User: The target is a DUF3263 domain-containing protein from Rhodococcus, possibly just one domain of it, and the starting design is an 88-residue minibinder.

Target: MINDSAIEDAQILEFARRWLPYGGGNTGDLLVEFGLTPDGYISRLRRILDGPAVYQLDPQLRVRLREYVIKQTRGGRR

Starting design: SRIRARLAIIRRRGRVSREIERAPPEEIERILRRGLREAEREGNRELAEFFRALLKDLREEGAEFVKMLARRIVVSAARRARLYEAAL

Predicted complex (target, then binder):
């Protein structure tokens, strides 16, 4: 049984895993690979972290990714 | 299905990017503004943001930069479309 969102989640998470140690992905790469602005990318990451796919993540990546998303969200976007 | 909706967006990005690659530099803004209008009419916020980002890059970096991104987008979109097609 293939989950429709699994493809999207996997691609986004692999990008995040690759670039998070360097402060996240740059704007050009996000646009090229996913057609996403930085805000769109953060929104996608938040949805993944709030969903069931989060439990498939390496625990240390999960923690770092949550910290990253929280940091990027608190820049006055409420 | 979400796969089909994702595939449609990926293919749209690829098609418009190929159009940009082929276009004279002075036509790129028109192509992007048309894409933005279509995305807004369809209520497709993701595609609208994509076109707005390229319009910003065109203003700030120029036509050659946007054409370089378009070449990369064409390649990436083709690869990602194949992944989604395989999932159907």
């Amino acid at each position: 049984m293939i989950n429709d969102s699994a493809i999207e989640d996997a691609q986004i998470l692999e990008f995040a895993r690759r670039w998070l140690p360097y402060g996240g992905g740059n704007t050009g790469d996000l646009l090229v690979e996913f057609g996403l602005t930085p805000d769109g990318y953060i929104s996608r990451l938040r949805r993944i972290l709030d969903g069931p796919a989060v439990y498939q993540l390496d625990p240390q990546l999960r923690v770092r990714l949550r910290e990253y998303v929280i940091k990027q969200t608190r820049g006055g976007r409420r | 299905s979400r796969i089909r909706a994702r595939l449609a967006i990926i293919r749209r990005r690829g098609r418009v990017s190929r159009e940009i690659e082929r276009a004279p530099p002075e036509e790129i803004e028109r192509i992007l503004r048309r894409g933005l209008r279509e995305a807004e009419r369809e209520g497709n916020r993701e595609l609208a943001e994509f076109f707005r980002a390229l319009l910003k890059d065109l203003r700030e970096e120029g036509a050659e930069f946007v054409k370089m991104l378009a070449r990369r987008i064409v390649v990436s979109a083709a690869r990602r479309a194949r992944l989604y097609e395989a999932a159907l």

Where do the two meet?

Advisor: The site includes a helical stretch of the target bearing Asp4, Ile7, Glu8 and Gln11, another running from Thr27 to Phe34, and the loop from Gly35 to Thr37. Acidic side chains, including Asp29 and Glu33, lie alongside the nonpolar Ile7, Leu31 and Val32.

The binder's helix 1 reaches Asp4, Glu8 and Gly35, and its helix 3 covers Leu31. Its helix 4 runs across Val32 toward Ile7, offering arginines to Asp29 and Glu33. All structures and binding effects here, however plausible, are computed rather than measured.

User: What does S1V do, at the binder's N-terminus?

Advisor: Predicted affinity is essentially unchanged. Ser1 only grazes the target's Asp4, and valine makes no lasting contact. A salt bridge from the binder's Glu46 to the target's Arg44 also disappears, at no apparent cost. The starting design remains the parent sequence, on which the next mutation is made.

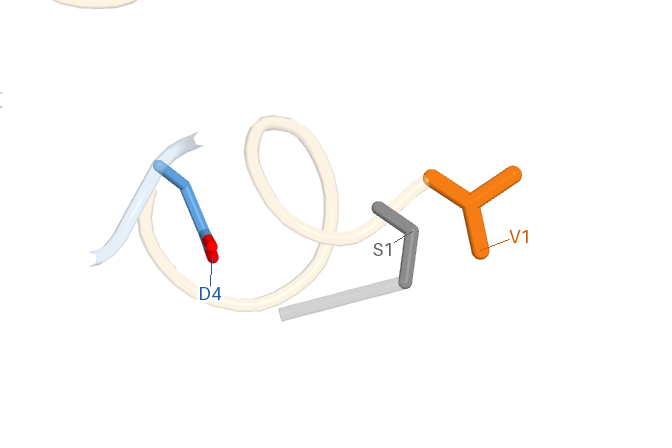
S1V near the target's Asp4, with the old side chain in gray, the new one in orange and target residues in blue. Dashes in these pictures mark polar contacts in a single prediction; the text follows the consensus of the predictions, so the two can differ.

User: What about D57L, in helix 3?

Advisor: This mutation is predicted to stabilize the complex, and it joins the parent sequence. Both aspartate and leucine only brush the target's Leu31, so no new contact accounts for the gain. The binder even loses Leu54's packing against Leu31 and Arg79's salt bridge to Glu33. One possible reason is that leucine suits the edge of a nonpolar patch better than a charged group that prefers water. Leucine also favors helices more than aspartate does.

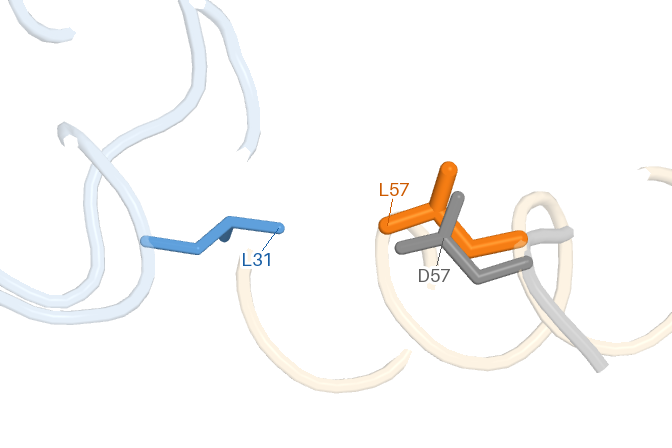
D57L beside the target's Leu31.

User: How does a design with F50Y in helix 3 and L83S in helix 4 fare?

Advisor: It is expected to bind about as well as the parent sequence, which is kept. Tyrosine rests against the target's Gly35 as phenylalanine does; glycine has no side chain, so a flat ring can lie close to the backbone. At binder position 83, leucine and serine both make only glancing contact with the target's Gln11. Elsewhere, the binder's Arg80 switches its salt bridge from Glu8 to Glu33, and Arg79 pairs with Glu33 again.

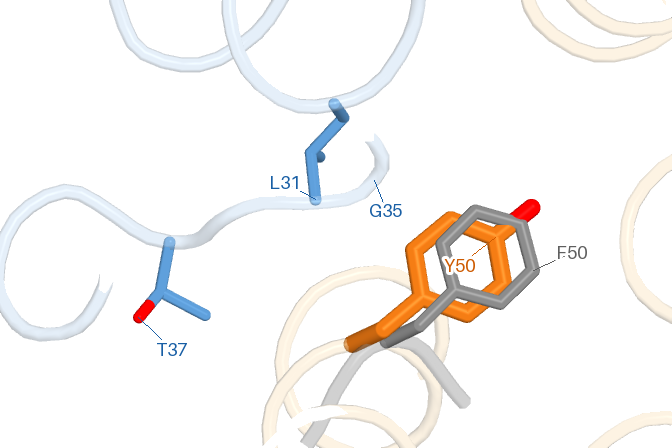
F50Y with the target's Leu31, Gly35 and Thr37.

User: Suppose R13K, E46R and Y84F are made together.

Advisor: Predicted affinity falls sharply, and the mutations are dropped. No reliable bound arrangement emerges, so only the old contacts can be described. In the parent sequence, Arg13 lies against the target's Gly35, Tyr84 against Ile7, and Glu46 forms a salt bridge with Arg44 while sitting near Glu8. An arginine at binder position 46 might repel the target's Arg44, but the loss cannot be assigned to any one mutation.

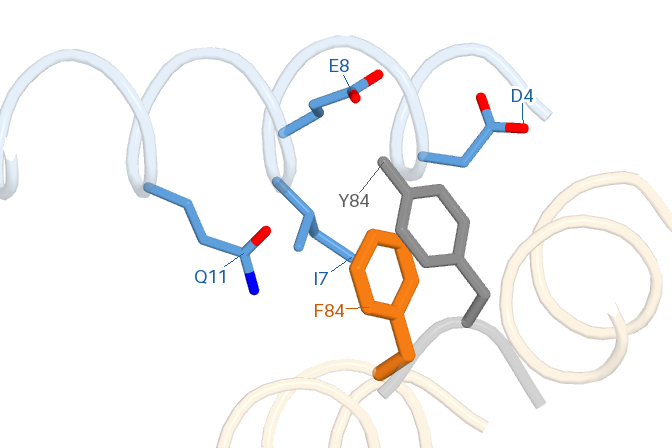
Y84F with the target's Asp4, Ile7, Glu8 and Gln11.

User: Does the charge reversal E38R, in helix 2, matter?

Advisor: It is predicted to leave binding much as it is. Neither glutamate nor arginine has a steady contact with the target from here, which probably explains the indifference. The parent sequence keeps Glu38.

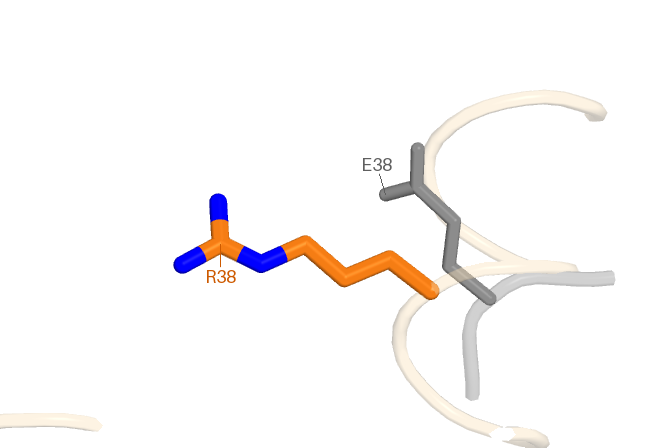
E38R, with no target residue near enough to be drawn.

User: What if F50Y is paired with R6A, in helix 1?

Advisor: The complex is predicted to be about as stable as before, so neither mutation is adopted. The binder's Arg6 forms a salt bridge with the target's Glu8 but also sits near the positively charged Arg44. Alanine gives up the attraction and the repulsion together, and they may roughly cancel. Tyr50 lies against the target's Leu31 and Gly35, again appearing to be an adequate substitute for phenylalanine.

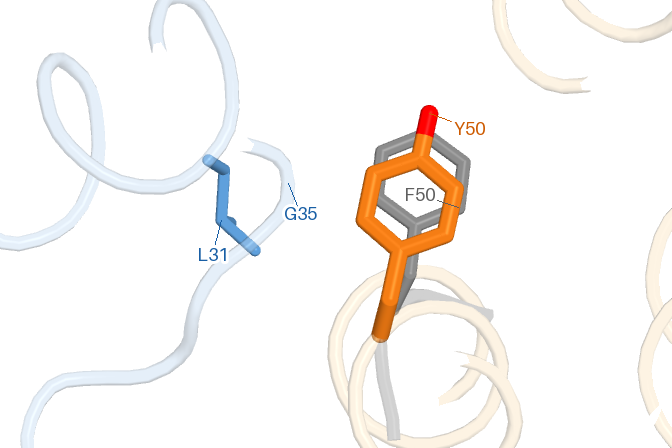
F50Y with the target's Leu31 and Gly35.

User: And I28V, in helix 2?

Advisor: Predicted affinity holds level, and the parent sequence stands. The mutation trims one carbon from a side chain that has no steady contact with the target, and valine makes none either. The binder's Arg80 leaves Glu8 and settles against Glu33, with no evident consequence.

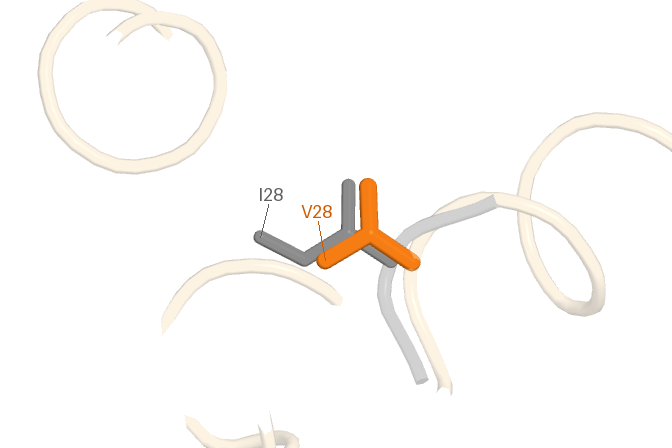
I28V, with no target residue within drawing range.

User: What happens with R6Y plus L69R, in helix 4?

Advisor: This design is expected to be a weaker binder and is set aside. Tyr6 replaces the salt bridge to the target's Glu8 with a hydrogen bond and packing. Leu69 only skims the target's Gly28 and Val32, whereas arginine presses against Val32. The binder's Arg80 loses its hydrogen bond to Gln11, although several other contacts form. A charge beside nonpolar Val32 could be costly, as could a bulky ring at position 6, but the two effects cannot be separated.

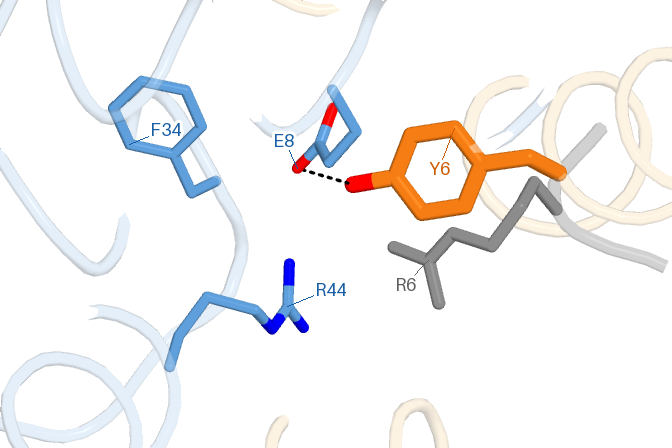
R6Y with the target's Glu8, Phe34 and Arg44.

User: How about two phenylalanines in helix 4, L69F and R72F?

Advisor: They are predicted to destabilize the complex severely, and are not carried forward. Phe69 makes fuller contact than leucine, reaching the target's Gly28, Leu31 and Val32. Phe72 lies against Val32 as arginine does, but cannot keep the salt bridge to Asp29. Arginine offers both a hydrocarbon stem for the valine and a charged tip for the aspartate. Leaving Asp29 unpaired is a plausible cause, though crowding by Phe69 could also contribute. Added nonpolar contact does not guarantee a better design.

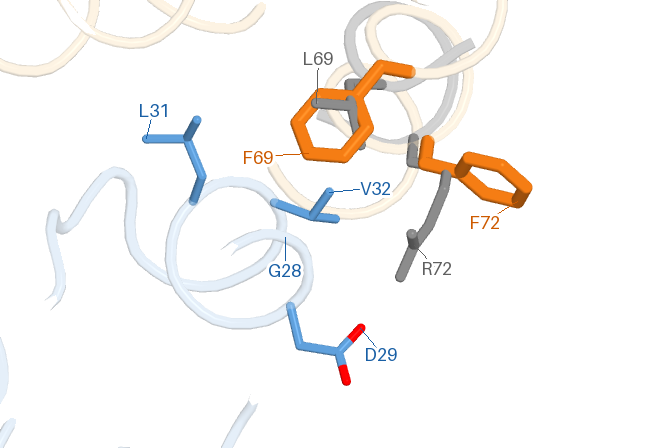
L69F and R72F with the target's Gly28, Asp29, Leu31 and Val32.

User: What is the effect of E49N, in helix 3?

Advisor: There is no appreciable change in predicted affinity, so Glu49 stays. Glutamate and asparagine both sit at the fringe of the interface, scarcely meeting the target's Thr37. The negative charge seems to matter little here.

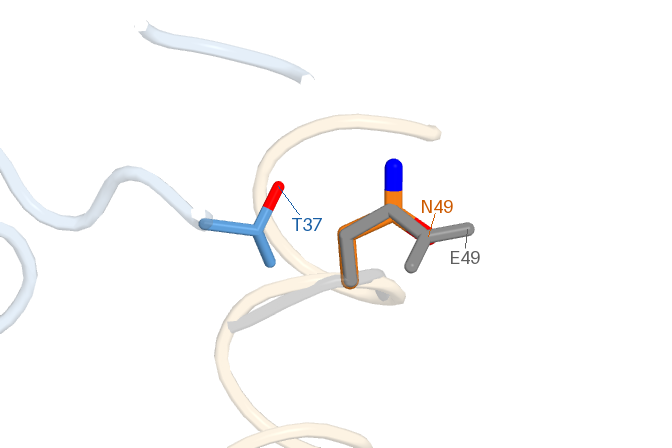
E49N beside the target's Thr37.

User: What do I3V in helix 1 and I73L in helix 4 do together?

Advisor: The pair is predicted to impair binding and is discarded. The binder's Ile3 rests against the target's Asp4, which the shorter valine hardly reaches. Leu73 still contacts the target's Val32, but it branches at a different carbon from isoleucine and may fit less snugly. Either could be responsible, so even conservative swaps deserve care at the interface.

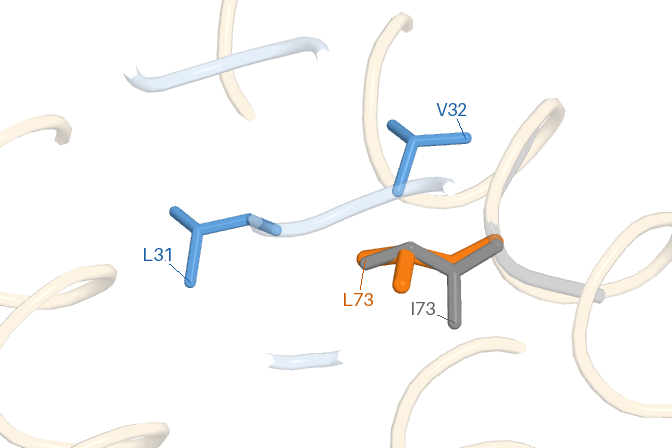
I73L with the target's Leu31 and Val32.

User: And leucine at two positions, R6L and Y84L?

Advisor: Predicted affinity falls, leaving the parent sequence in place. Leu6 lies against the target's Glu8 with no means of pairing with its charge. Leu84 loses the contact that tyrosine's ring makes with Ile7. The binder's Leu54 returns to Leu31, but that is evidently not enough. Since the design with Ala6 tolerates losing the salt bridge, the likelier causes are the uncovered Ile7 or a greasy group against Glu8.

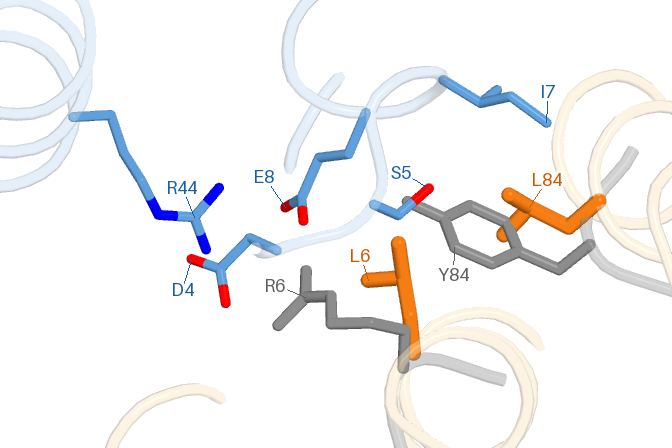
Y84L and R6L with the target's Asp4, Ser5, Ile7, Glu8 and Arg44.

User: What about R6Q and R13Q, both in helix 1?

Advisor: This design is expected to be a much stronger binder, and it becomes the parent sequence. Gln6 has no steady contact, giving up the Glu8 salt bridge but also the closeness to the target's Arg44. Where Arg13 simply leans on the target's Gly35, Gln13 forms a hydrogen bond to its backbone. A neutral amide is a good partner for an exposed loop backbone.

Packing also spreads: the binder's Ile3 meets Ile7, Leu54 meets Leu31, and Leu69 meets Gly28, while Arg80 loses hydrogen bonds to Gln11 and the Glu33 backbone. The binder may be seating better overall, though neither glutamine can be credited alone.

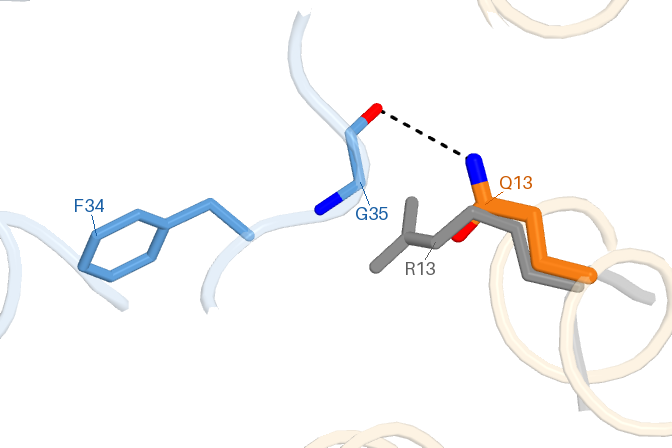
R13Q with the target's Phe34 and Gly35.

User: What does R2E do, near the start of helix 1?

Advisor: It is predicted to have no real effect on binding and is not adopted. Arg2 makes only slight contact with the target's Asp4, and glutamate puts a like charge near it. The binder's Ser76 also loses a hydrogen bond to the Glu33 backbone. Water around this helix end may soften the repulsion.

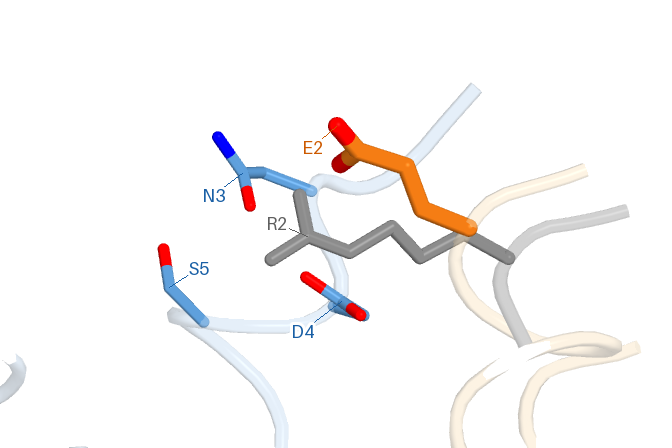
R2E with the target's Asn3, Asp4 and Ser5.

User: And if R2E is combined with R4E in helix 1 and G35E in helix 2?

Advisor: The combination is predicted to improve binding, and all three enter the parent sequence. Glu2 now rests against the target's Asp4 despite their like charges, and Ser76 again loses its bond to the Glu33 backbone. The binder's positions 4 and 35 have no steady target contact before or after, so the contacts offer little explanation.

Because R2E alone is neutral, the gain appears to need at least one of the others. They may steady the binder itself: glutamate is more helix-friendly than glycine, and negative charge suits a helix's N-terminal end.

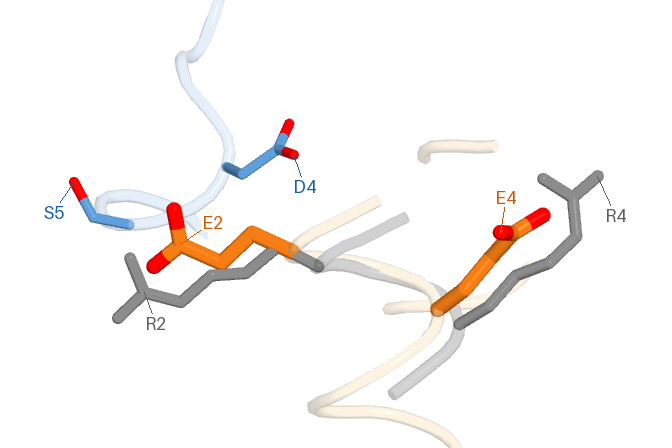
R2E and R4E with the target's Asp4 and Ser5.

User: What about L57V, in helix 3?

Advisor: The mutation is predicted to destabilize the complex, so Leu57 is retained. Leucine lightly touches the target's Thr27 and Leu31, while valine brushes only Leu31, and the binder's Leu54 loses its packing there. Being nonpolar is apparently not sufficient. Leucine's longer reach and stronger helix preference could explain its advantage over both valine and aspartate.

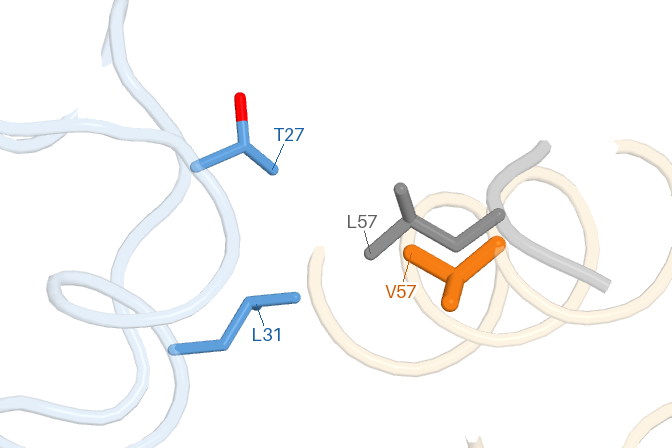
L57V with the target's Thr27 and Leu31.

User: How do E49F and E60I, both in helix 3, turn out?

Advisor: A weaker binder is expected, and neither mutation is kept. Phe49 makes no more contact with the target's Thr37 than glutamate does, and position 60 has no steady contact as glutamate or isoleucine. Meanwhile, the binder's Gln13 loses its hydrogen bond to the Gly35 backbone. That loss may contribute, as may adding nonpolar surface that the target does not cover.

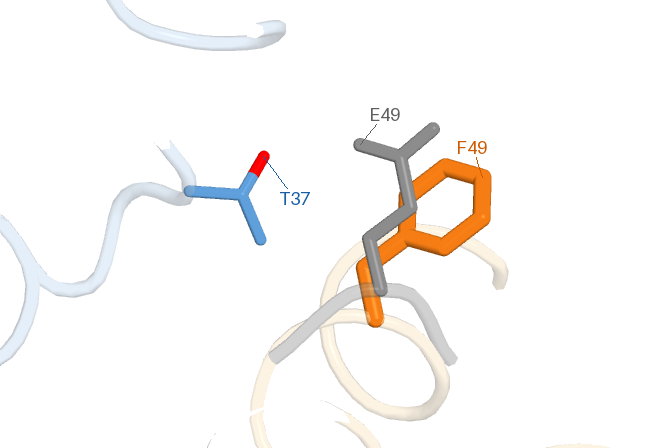
E49F beside the target's Thr37.

User: Which design is best overall?

Advisor: It is the one carrying R2E, R4E, R6Q, R13Q, G35E and D57L. Its interface is modelled with confidence, and it is expected to be a much stronger binder than the starting design.

Final design: SEIEAQLAIIRRQGRVSREIERAPPEEIERILRRELREAEREGNRELAEFFRALLKLLREEGAEFVKMLARRIVVSAARRARLYEAAL

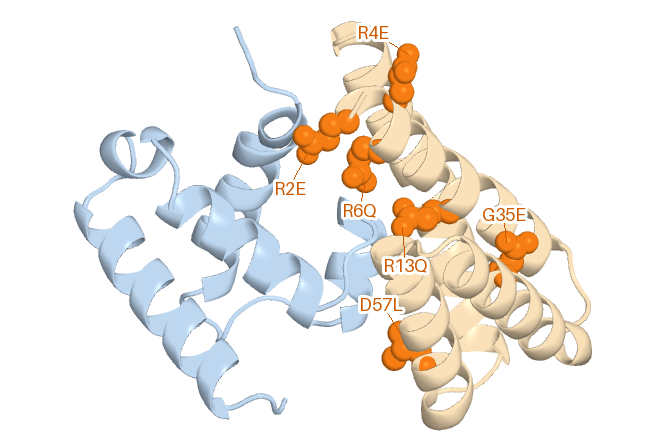
The whole final complex, with the target in pale blue, the binder in pale orange and side chains that differ from the start as orange spheres.

User: What does this target want from a binder?

Advisor: The predictions favor nonpolar cover for the target's Gly28, Leu31 and Val32, supplied by the binder's Phe50, Ala53, Leu54, Leu69 and Ile73, with leucine at neighboring position 57. Position 50 appears to accept either phenylalanine or tyrosine. The target's Ile7 is covered by Ile3, Leu83, Tyr84 and Ala87, and the tyrosine also hydrogen bonds to Glu8.

Around these patches, the favored design places Arg72, Arg79 and Arg80 against the target's Asp29, Glu33 and Glu8, respectively. Small, polar Ser76 bonds to the Val32 backbone. Neutral glutamines are favored as a pair at binder positions 6 and 13, the latter bonding to the Gly35 backbone. Glutamates at 2, 4 and 35 help as a group, possibly through the fold.

The predictions argue against shortening Leu57 to valine. With less certainty, since these mutations come in combinations, they also discourage removing Arg72's charge or Tyr84's ring, placing arginine at 46 or 69, reshaping Ile3 and Ile73, and adding bulky hydrophobic side chains at position 6 or on the fringe of the interface.